# Mutating a minibinder against a nucleotidyltransferase domain

The surface covered by this binder is a patch of helices, strands and connecting loops on a nucleotidyltransferase domain-containing protein from Ignavibacteriota. It mixes exposed hydrophobic side chains with polar and charged groups, and the 85-residue minibinder lays two helices across it.

Target sequence: MAKKEIEKIKNEIELFADRKNVTIDKIVLFGSQILGTANKDSDIDLLLVSKDFANKTYSQRIKKLLGLNRQLVKLTNKPFDILYYSDEEWANTSTLMIQEAKLNGKVIFEN

Starting binder: SEYERRLRRALKTVQRVLDFNADKFSEEVVDALYRLLELLDDLLRGKVTPEEKERYFDAFEKRVEDEAEKHEELAEIVREVELLR

The two are predicted to dock like this:
């Protein structure tokens, strides 16, 4: 994935989240885009970390940022898989997806 | 595992359908989709018994069955739920 496209994705996430009063602490790109297995139909796998997701269920997090996936697809003409985790979940490696992102992902934004 | 990949695919599909298509559906179906998201995340975290899973999938499919006949996006989700049983 080109550096210019990564910057567009990062900037759009920050702008979208800001309009929703969500502060993004970290954005991690992972999966096929980093592992070199991506093709034209591969998802862009993103993991978003925010203190504002603390004490929220997963559906509440998705609801808070509803429309972000659509906006990123519009921006890039590529499919996205976006995961939403709290700072505590990231720190504690609470899921296999966080573990994968820590081992094989690239941090494209960190506050 | 293959099952974890199916869970991830279903979660992604539900999230995408909500992002792109929620305005097509009744409030009942939108609520069912958000509840399905919670279940899929709980399954990925290992927090759901097989019995709870089956009860929840039965309830979900009943809540959406009429509108799934009208909307391919919901029918796709129902098919993915069936693969997770």
């Amino acid at each position: 994935m080109a550096k210019k496209e990564i910057e567009k994705i990062k900037n759009e996430i920050e702008l979208f989240a800001d309009r929703k009063n969500v502060t993004i602490d970290k954005i991690v790109l992972f999966g096929s885009q980093i592992l070199g297995t991506a093709n034209k139909d591969s998802d862009i796998d993103l993991l978003l970390v925010s203190k504002d997701f603390a004490n929220k269920t997963y559906s509440q997090r998705i609801k808070k940022l509803l429309g972000l996936n659509r906006q990123l697809v519009k921006l890039t003409n590529k499919p996205f898989d976006i995961l939403y985790y709290s700072d505590e979940e990231w720190a504690n490696t609470s899921t296999l997806m966080i573990q994968e992102a820590k081992l094989n992902g690239k941090v494209i934004f960190e506050n | 595992s293959e099952y974890e990949r199916r869970l991830r695919r279903a979660l992604k599909t539900v999230q995408r359908v909500l992002d792109f298509n929620a305005d097509k559906f009744s409030e009942e179906v939108v609520d069912a989709l958000y509840r399905l998201l919670e279940l899929l995340d709980d399954l990925l975290r290992g927090k759901v018994t097989p019995e709870e899973k089956e009860r929840y999938f039965d309830a979900f499919e009943k809540r959406v069955e009429d509108e799934a006949e009208k909307h391919e996006e919901l029918a796709e989700i129902v098919r993915e739920v069936e693969l997770l049983r």

All structures and binding effects here are computed estimates that only experiments could confirm. Each mutant is built from the best design so far, called the parent, and mutations are always in the binder.

## Helix 2 at target Ser59

The first mutation is Glu38 to Asn. The glutamate rests against target Thr57 and Ser59 and hydrogen-bonds to both. Relative to the parent, this mutation is predicted to make a far better binder.

Asn38 hydrogen-bonds to the backbone of target Tyr58 and Ser59 and to the serine side chain. The shorter residue probably places its polar end at a more suitable distance. This mutant becomes the parent.

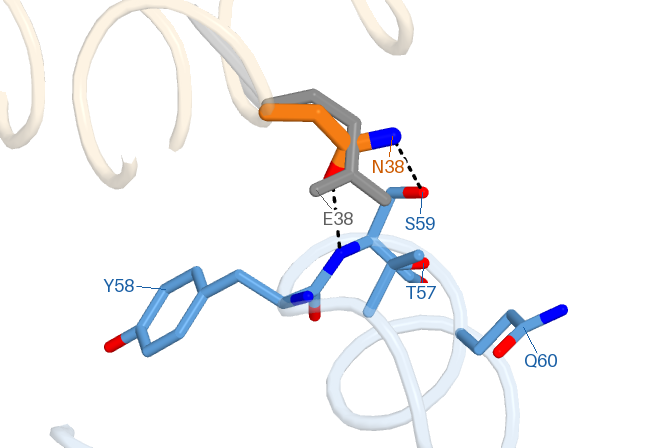
Glu38 to Asn beside target Thr57, Tyr58 and Ser59, with the old side chain gray, the new one orange and target residues blue. Only one of the repeated predictions is pictured each time, with dashes for its possible hydrogen bonds; the discussion ignores those that don't recur across predictions.

## Along helix 1

Arg8 to Glu comes with Arg35 to Ala. Arg8 touches target Met97 and forms a salt bridge with target Glu100, while Arg35, on helix 2, has no lasting contact. The modelled interface is likely better than the parent's.

Glu8 still touches target Met97 but now faces a like charge, and Ala35 gains no partner. The contacts do not explain the improvement, and neither mutation can be credited alone. Both are carried forward.

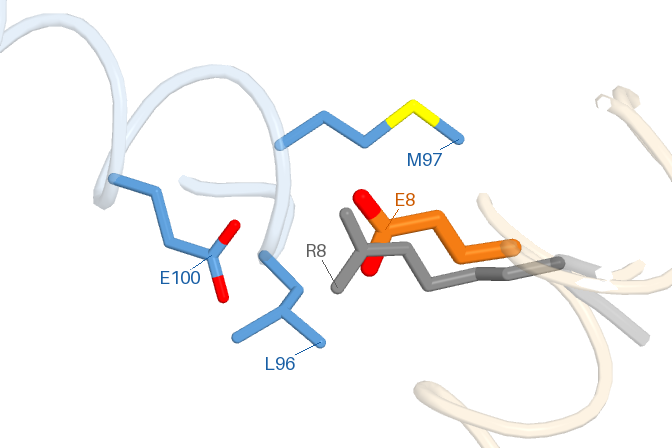
Arg8 to Glu near target Leu96, Met97 and Glu100.

Phe20 to Lys replaces a ring that lies against target Asn69 and Arg70. The model suggests that this leaves affinity lower than before. Lys20 finds no stable contact, perhaps because a flexible, positive chain is a poor substitute for a flat ring beside an arginine. The parent stays.

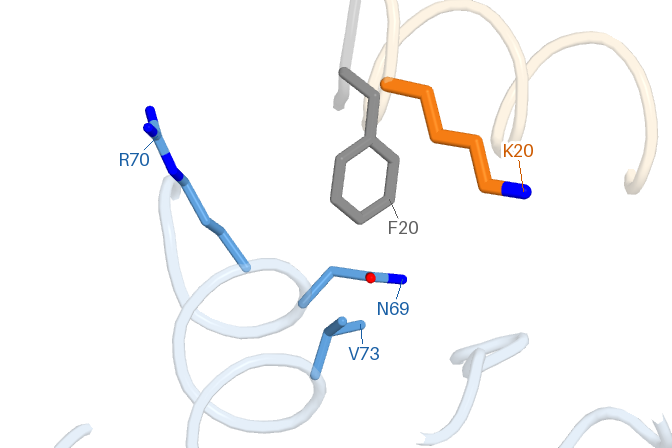
Phe20 to Lys near target Asn69, Arg70 and Val73.

Glu4 to Asn alters a residue that only grazes target Leu96. The resulting binder is predicted to be comparable to the parent. Asn4 is just as peripheral, which probably explains why removing the charge matters little. Glu4 is retained.

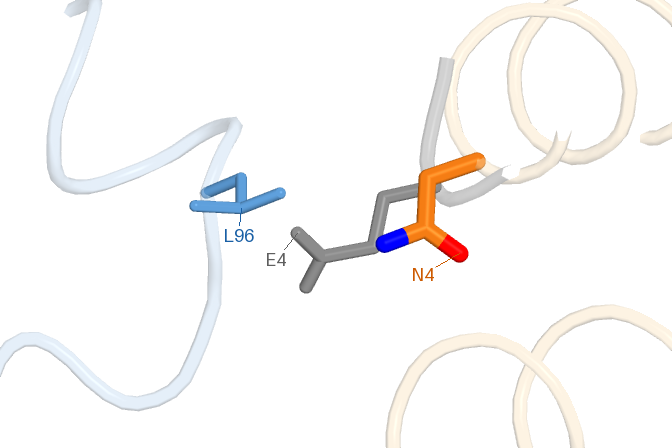
Glu4 to Asn beside target Leu96.

The next mutant combines Glu8 to Tyr, Leu11 to Lys and Phe20 to Ile. On the target, Glu8 touches Met97, Leu11 touches Tyr58, and Phe20 meets Asn69 and Arg70. Together, the mutations are expected to make a far poorer binder than the parent.

Tyr8 gains hydrogen bonds to target Asp45 and Asp81, and Lys11 to target Tyr58, but Ile20 hardly reaches target Arg70. Placing a charge in a hydrophobic contact and losing the Phe20 ring may outweigh the new bonds. None of the mutations is kept.

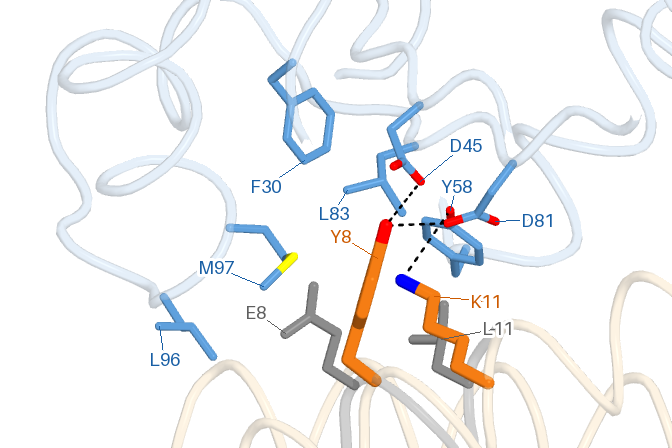
Glu8 to Tyr and Leu11 to Lys among target Asp45, Tyr58, Asp81, Leu83 and Met97.

Leu11 to Tyr changes only the residue resting on target Tyr58. The computed interface is likely much worse than the parent's. Tyr11 touches more of the target, adding Leu83 and Met97, so lost contacts are not the explanation. The larger ring may crowd the site or bury its hydroxyl without a partner. Leu11 stays.

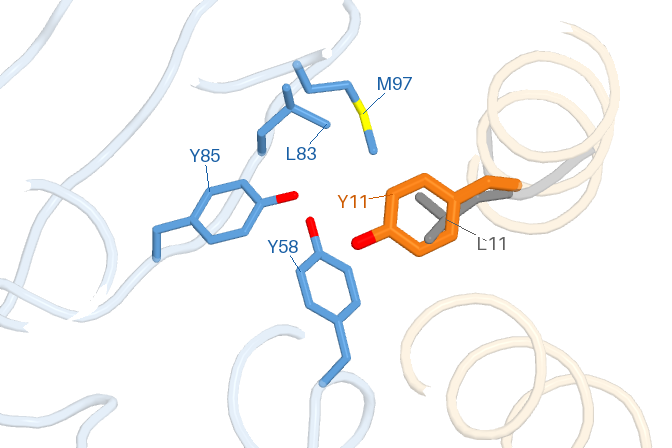
Leu11 to Tyr among target Tyr58, Leu83, Tyr85 and Met97.

Phe20 to Tyr adds a hydroxyl to the ring lying on target Asn69 and Arg70. The model suggests that affinity falls. Tyr20 hydrogen-bonds to target Asn69 but gives up the packing, and binder Leu37 loses touch with target Ile62. The polar bond seems a poor trade for a well-seated ring, and the parent stands.

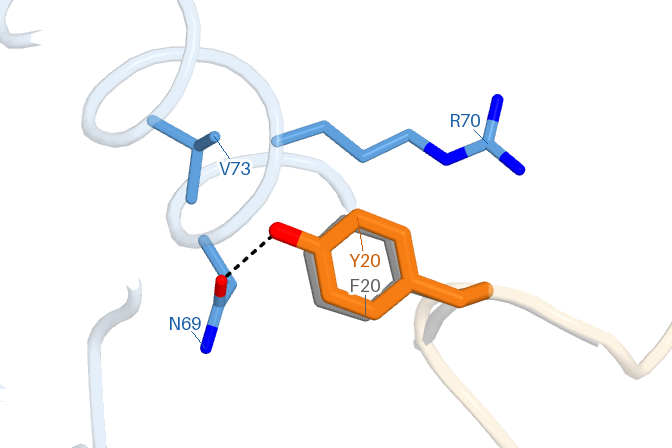
Phe20 to Tyr near target Asn69, Arg70 and Val73.

Lys12 to Leu is paired with Phe20 to Leu. Lys12 forms a salt bridge with target Asp45 and leans on target Asp81, while Phe20 covers target Asn69 and Arg70. This binder is predicted to be weaker than the parent.

Leu12 touches target Asp81 and Leu83 but cannot form the salt bridge, and Leu20 holds only target Arg70. Either loss could be responsible, and the pair is dropped.

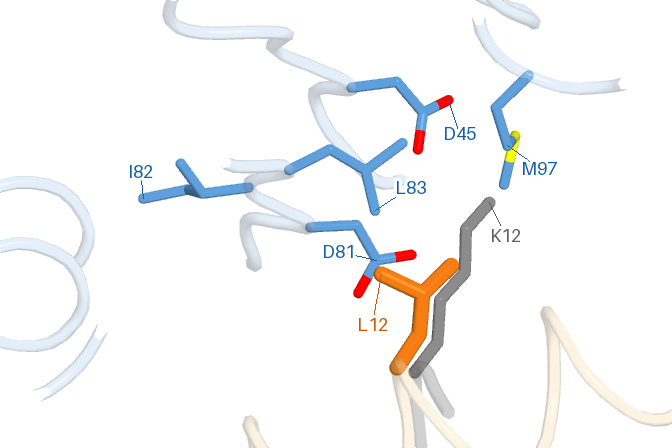
Lys12 to Leu near target Asp45, Asp81 and Leu83.

Glu4 to Ala and Phe20 to Ala shorten two side chains, one brushing target Leu96 and the other lying on target Asn69 and Arg70. Relative to the parent, the pair gives a poorer predicted binder.

Ala4 remains marginal, and Ala20 scarcely meets target Arg70. Since position 4 tolerates asparagine, the missing ring is the likelier cause, though this mutant does not isolate it. The parent is unchanged.

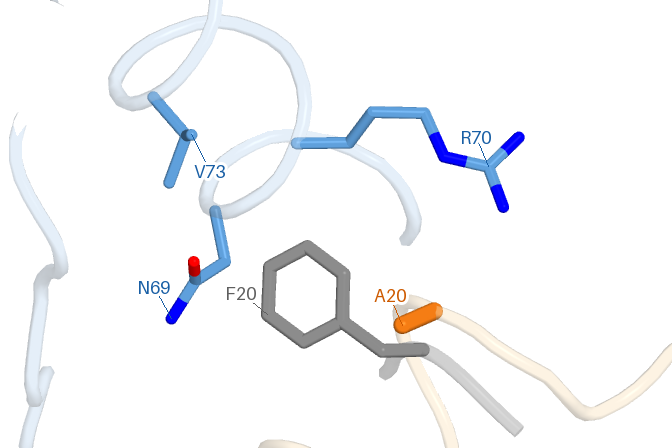
Phe20 to Ala near target Asn69, Arg70 and Val73.

## Helix 2 near target Tyr85

Arg45 to Met replaces a residue that forms a salt bridge with target Glu89 but also sits near the positive target Arg61. The modelled interface is likely better than the parent's.

Met45 settles against target Tyr85, Thr93 and Thr95. Elsewhere, binder Glu4 gains a hydrogen bond to the backbone of target Leu96, and binder Gln15 gains one to target Tyr58. Nonpolar packing and relief from repulsion plausibly outweigh the lost salt bridge. This mutant becomes the parent.

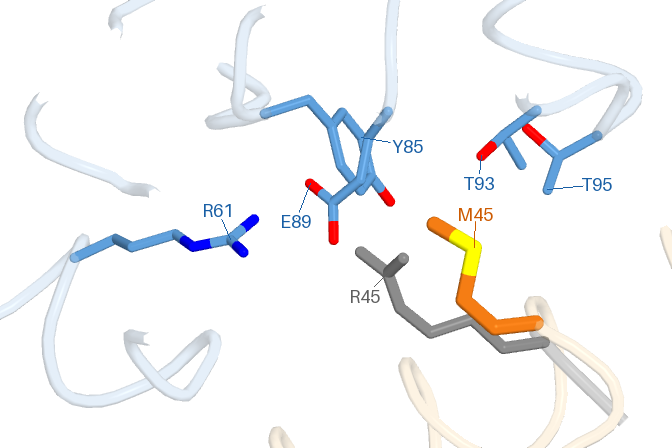
Arg45 to Met among target Arg61, Tyr85, Glu89, Thr93 and Thr95.

## Both helices around target Tyr58 and Ile62

Leu11 to Tyr, Asp19 to Tyr and Asn38 to Gln arrive together. Leu11 touches target Tyr58, Asp19 hydrogen-bonds to target Asn69 and Arg70, and Asn38 bonds to target Tyr58 and Ser59. The model suggests far lower affinity than before.

The binder cannot be placed reliably, so its new contacts are unknown. Tyr11 is already unfavorable alone, which leaves the effect of the other mutations open. All are discarded.

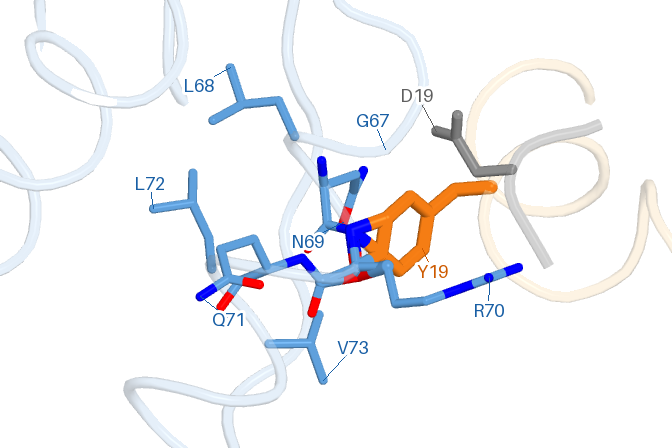
Asp19 to Tyr beside the target stretch from Gly67 to Val73.

Asn38 to Glu restores the starting residue in place of the amide bonded to target Tyr58 and Ser59. This binder is predicted to be much weaker than the parent. Glu38 merely rests on target Thr57, without those hydrogen bonds, supporting the idea that the site suits a shorter side chain. Asn38 stays.

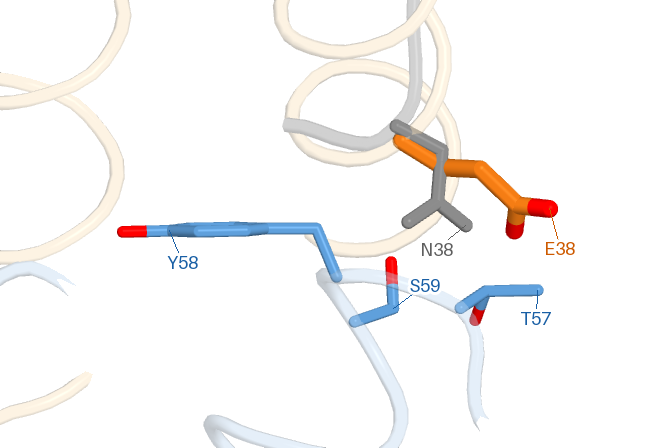
Asn38 to Glu beside target Thr57, Tyr58 and Ser59.

Leu37 to Phe enlarges a residue in contact with target Ile62. The mutation is expected to make a far poorer binder than the parent. No dependable binding arrangement emerges, so any reason is tentative, but a rigid ring may not fit between helix 2 and the target. The mutation is not kept.

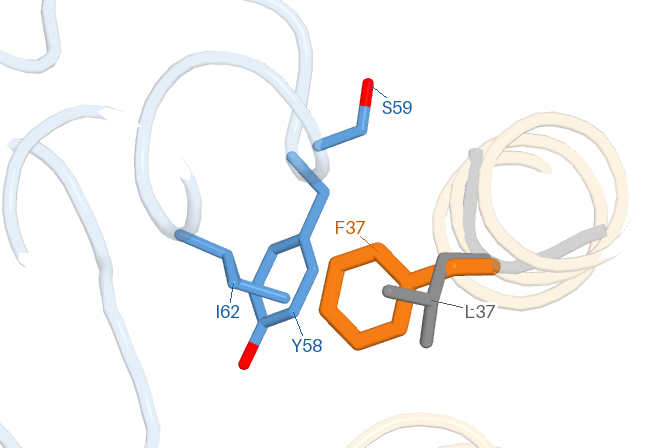
Leu37 to Phe, laid onto the parent's pose, near target Tyr58, Ser59 and Ile62.

Leu37 to Phe is next combined with Leu44 to Phe. Leu37 sits on target Ile62, while Leu44 skims target Thr95 and Met97. The computed interface is likely far worse than the parent's. Again the binder's placement is uncertain. Phe37 could account for this alone, so little is learned about Phe44, and the parent remains.

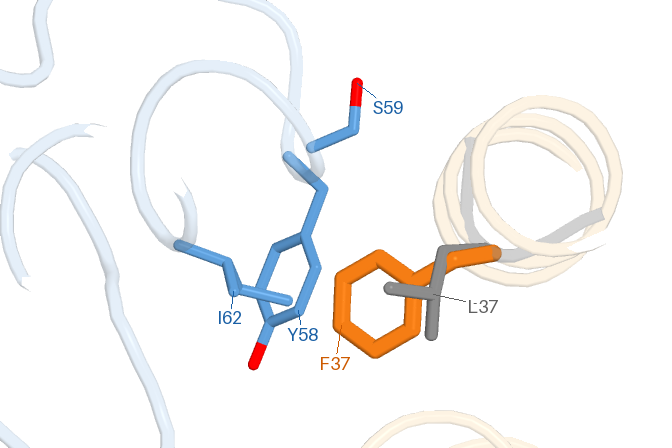
Leu37 to Phe from the double mutant, overlaid on the parent's pose beside target Tyr58, Ser59 and Ile62.

Another mutant carries Glu4 to Asp, Glu8 to Ile and Asn38 to Asp. Glu4 bonds to the backbone of target Leu96, Glu8 touches target Met97, and Asn38 bonds to target Tyr58 and Ser59. The model leaves affinity about where it was.

Asp4 loses its hydrogen bond, Ile8 lies against target Leu96 and Met97, and Asp38 reproduces the asparagine's bonds. Length may therefore matter more than charge at position 38, although opposing effects could be cancelling. The parent is retained.

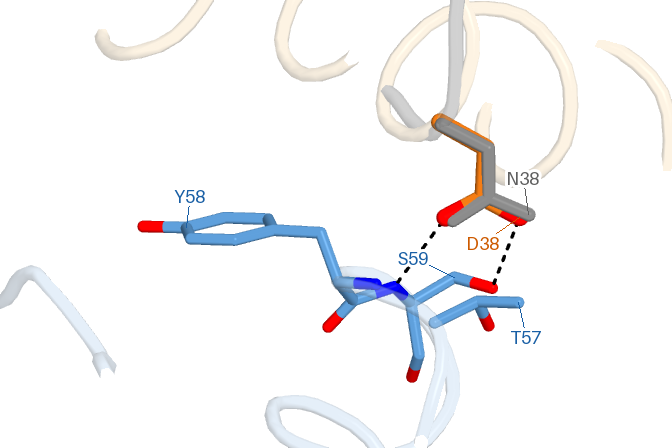
Asn38 to Asp beside target Thr57, Tyr58 and Ser59.

Gln15 to Ala, Leu37 to Ala and Leu44 to Ile are made together. Gln15 hydrogen-bonds to target Tyr58 and the backbone of target Ile82, and both it and Leu37 touch target Ile62. Leu44 lightly brushes target Thr95 and Met97. This binder is predicted to be stronger than the parent.

Ala15 keeps only the contact with target Ile62, Ala37 hardly reaches the target, and Ile44 rests on target Thr95. Binder Glu8, Lys12 and Leu18 gain packing against target Leu96, Leu83 and Ile62, respectively, while some hydrogen bonds elsewhere disappear. Smaller side chains may let the helices seat more snugly, but no single mutation can take the credit. All are carried forward.

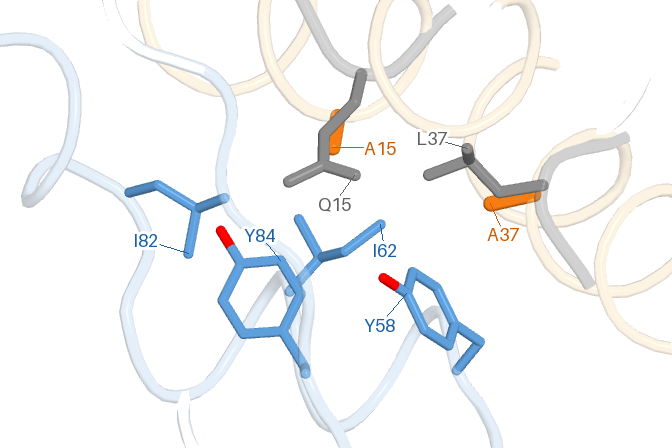
Gln15 to Ala and Leu37 to Ala near target Tyr58, Ile62, Ile82 and Tyr84.

## The whole interface

This last mutant is the best design overall and is predicted to bind far better than the start, with a confidently modelled interface. It carries Arg8 to Glu, Gln15 to Ala, Arg35 to Ala, Leu37 to Ala, Glu38 to Asn, Leu44 to Ile and Arg45 to Met.

Final binder: SEYERRLERALKTVARVLDFNADKFSEEVVDALYALANLLDDLIMGKVTPEEKERYFDAFEKRVEDEAEKHEELAEIVREVELLR

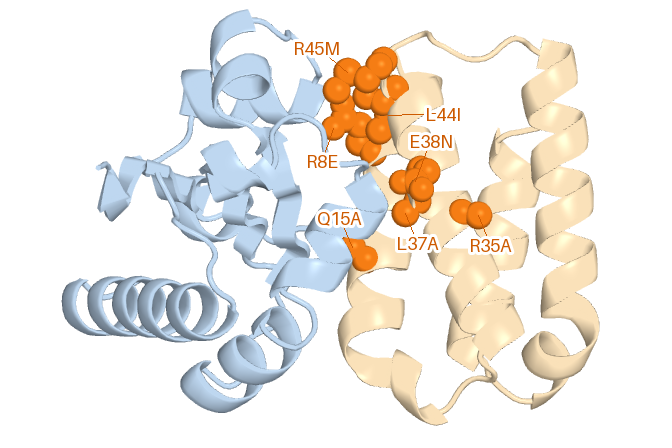
The final complex, with the target pale blue, the binder pale orange and side chains that differ from the start as orange spheres.

On binder helix 1, the predictions favor leucine at position 11 against target Tyr58 and phenylalanine at 20 against target Asn69, Arg70 and Val73. In the final model, binder Lys12 and Arg16 pair with target Asp45 and Asp81, and binder Asp19 bonds to the target backbone from Gly67 through Arg70, though none of these is tested alone. Binder positions 4 and 8 appear more tolerant.

On helix 2, they favor a short hydrogen-bonding residue at 38, asparagine or possibly aspartate, facing target Tyr58 and Ser59. At 45 they prefer nonpolar methionine to arginine. Alanines at 15 and 37 with isoleucine at 44 are favored as a set.

The predictions argue against tyrosine at 11, phenylalanine at 37, glutamate at 38 and replacing the ring at 20. Around target Tyr58 and Ile62, they favor compact side chains over added bulk.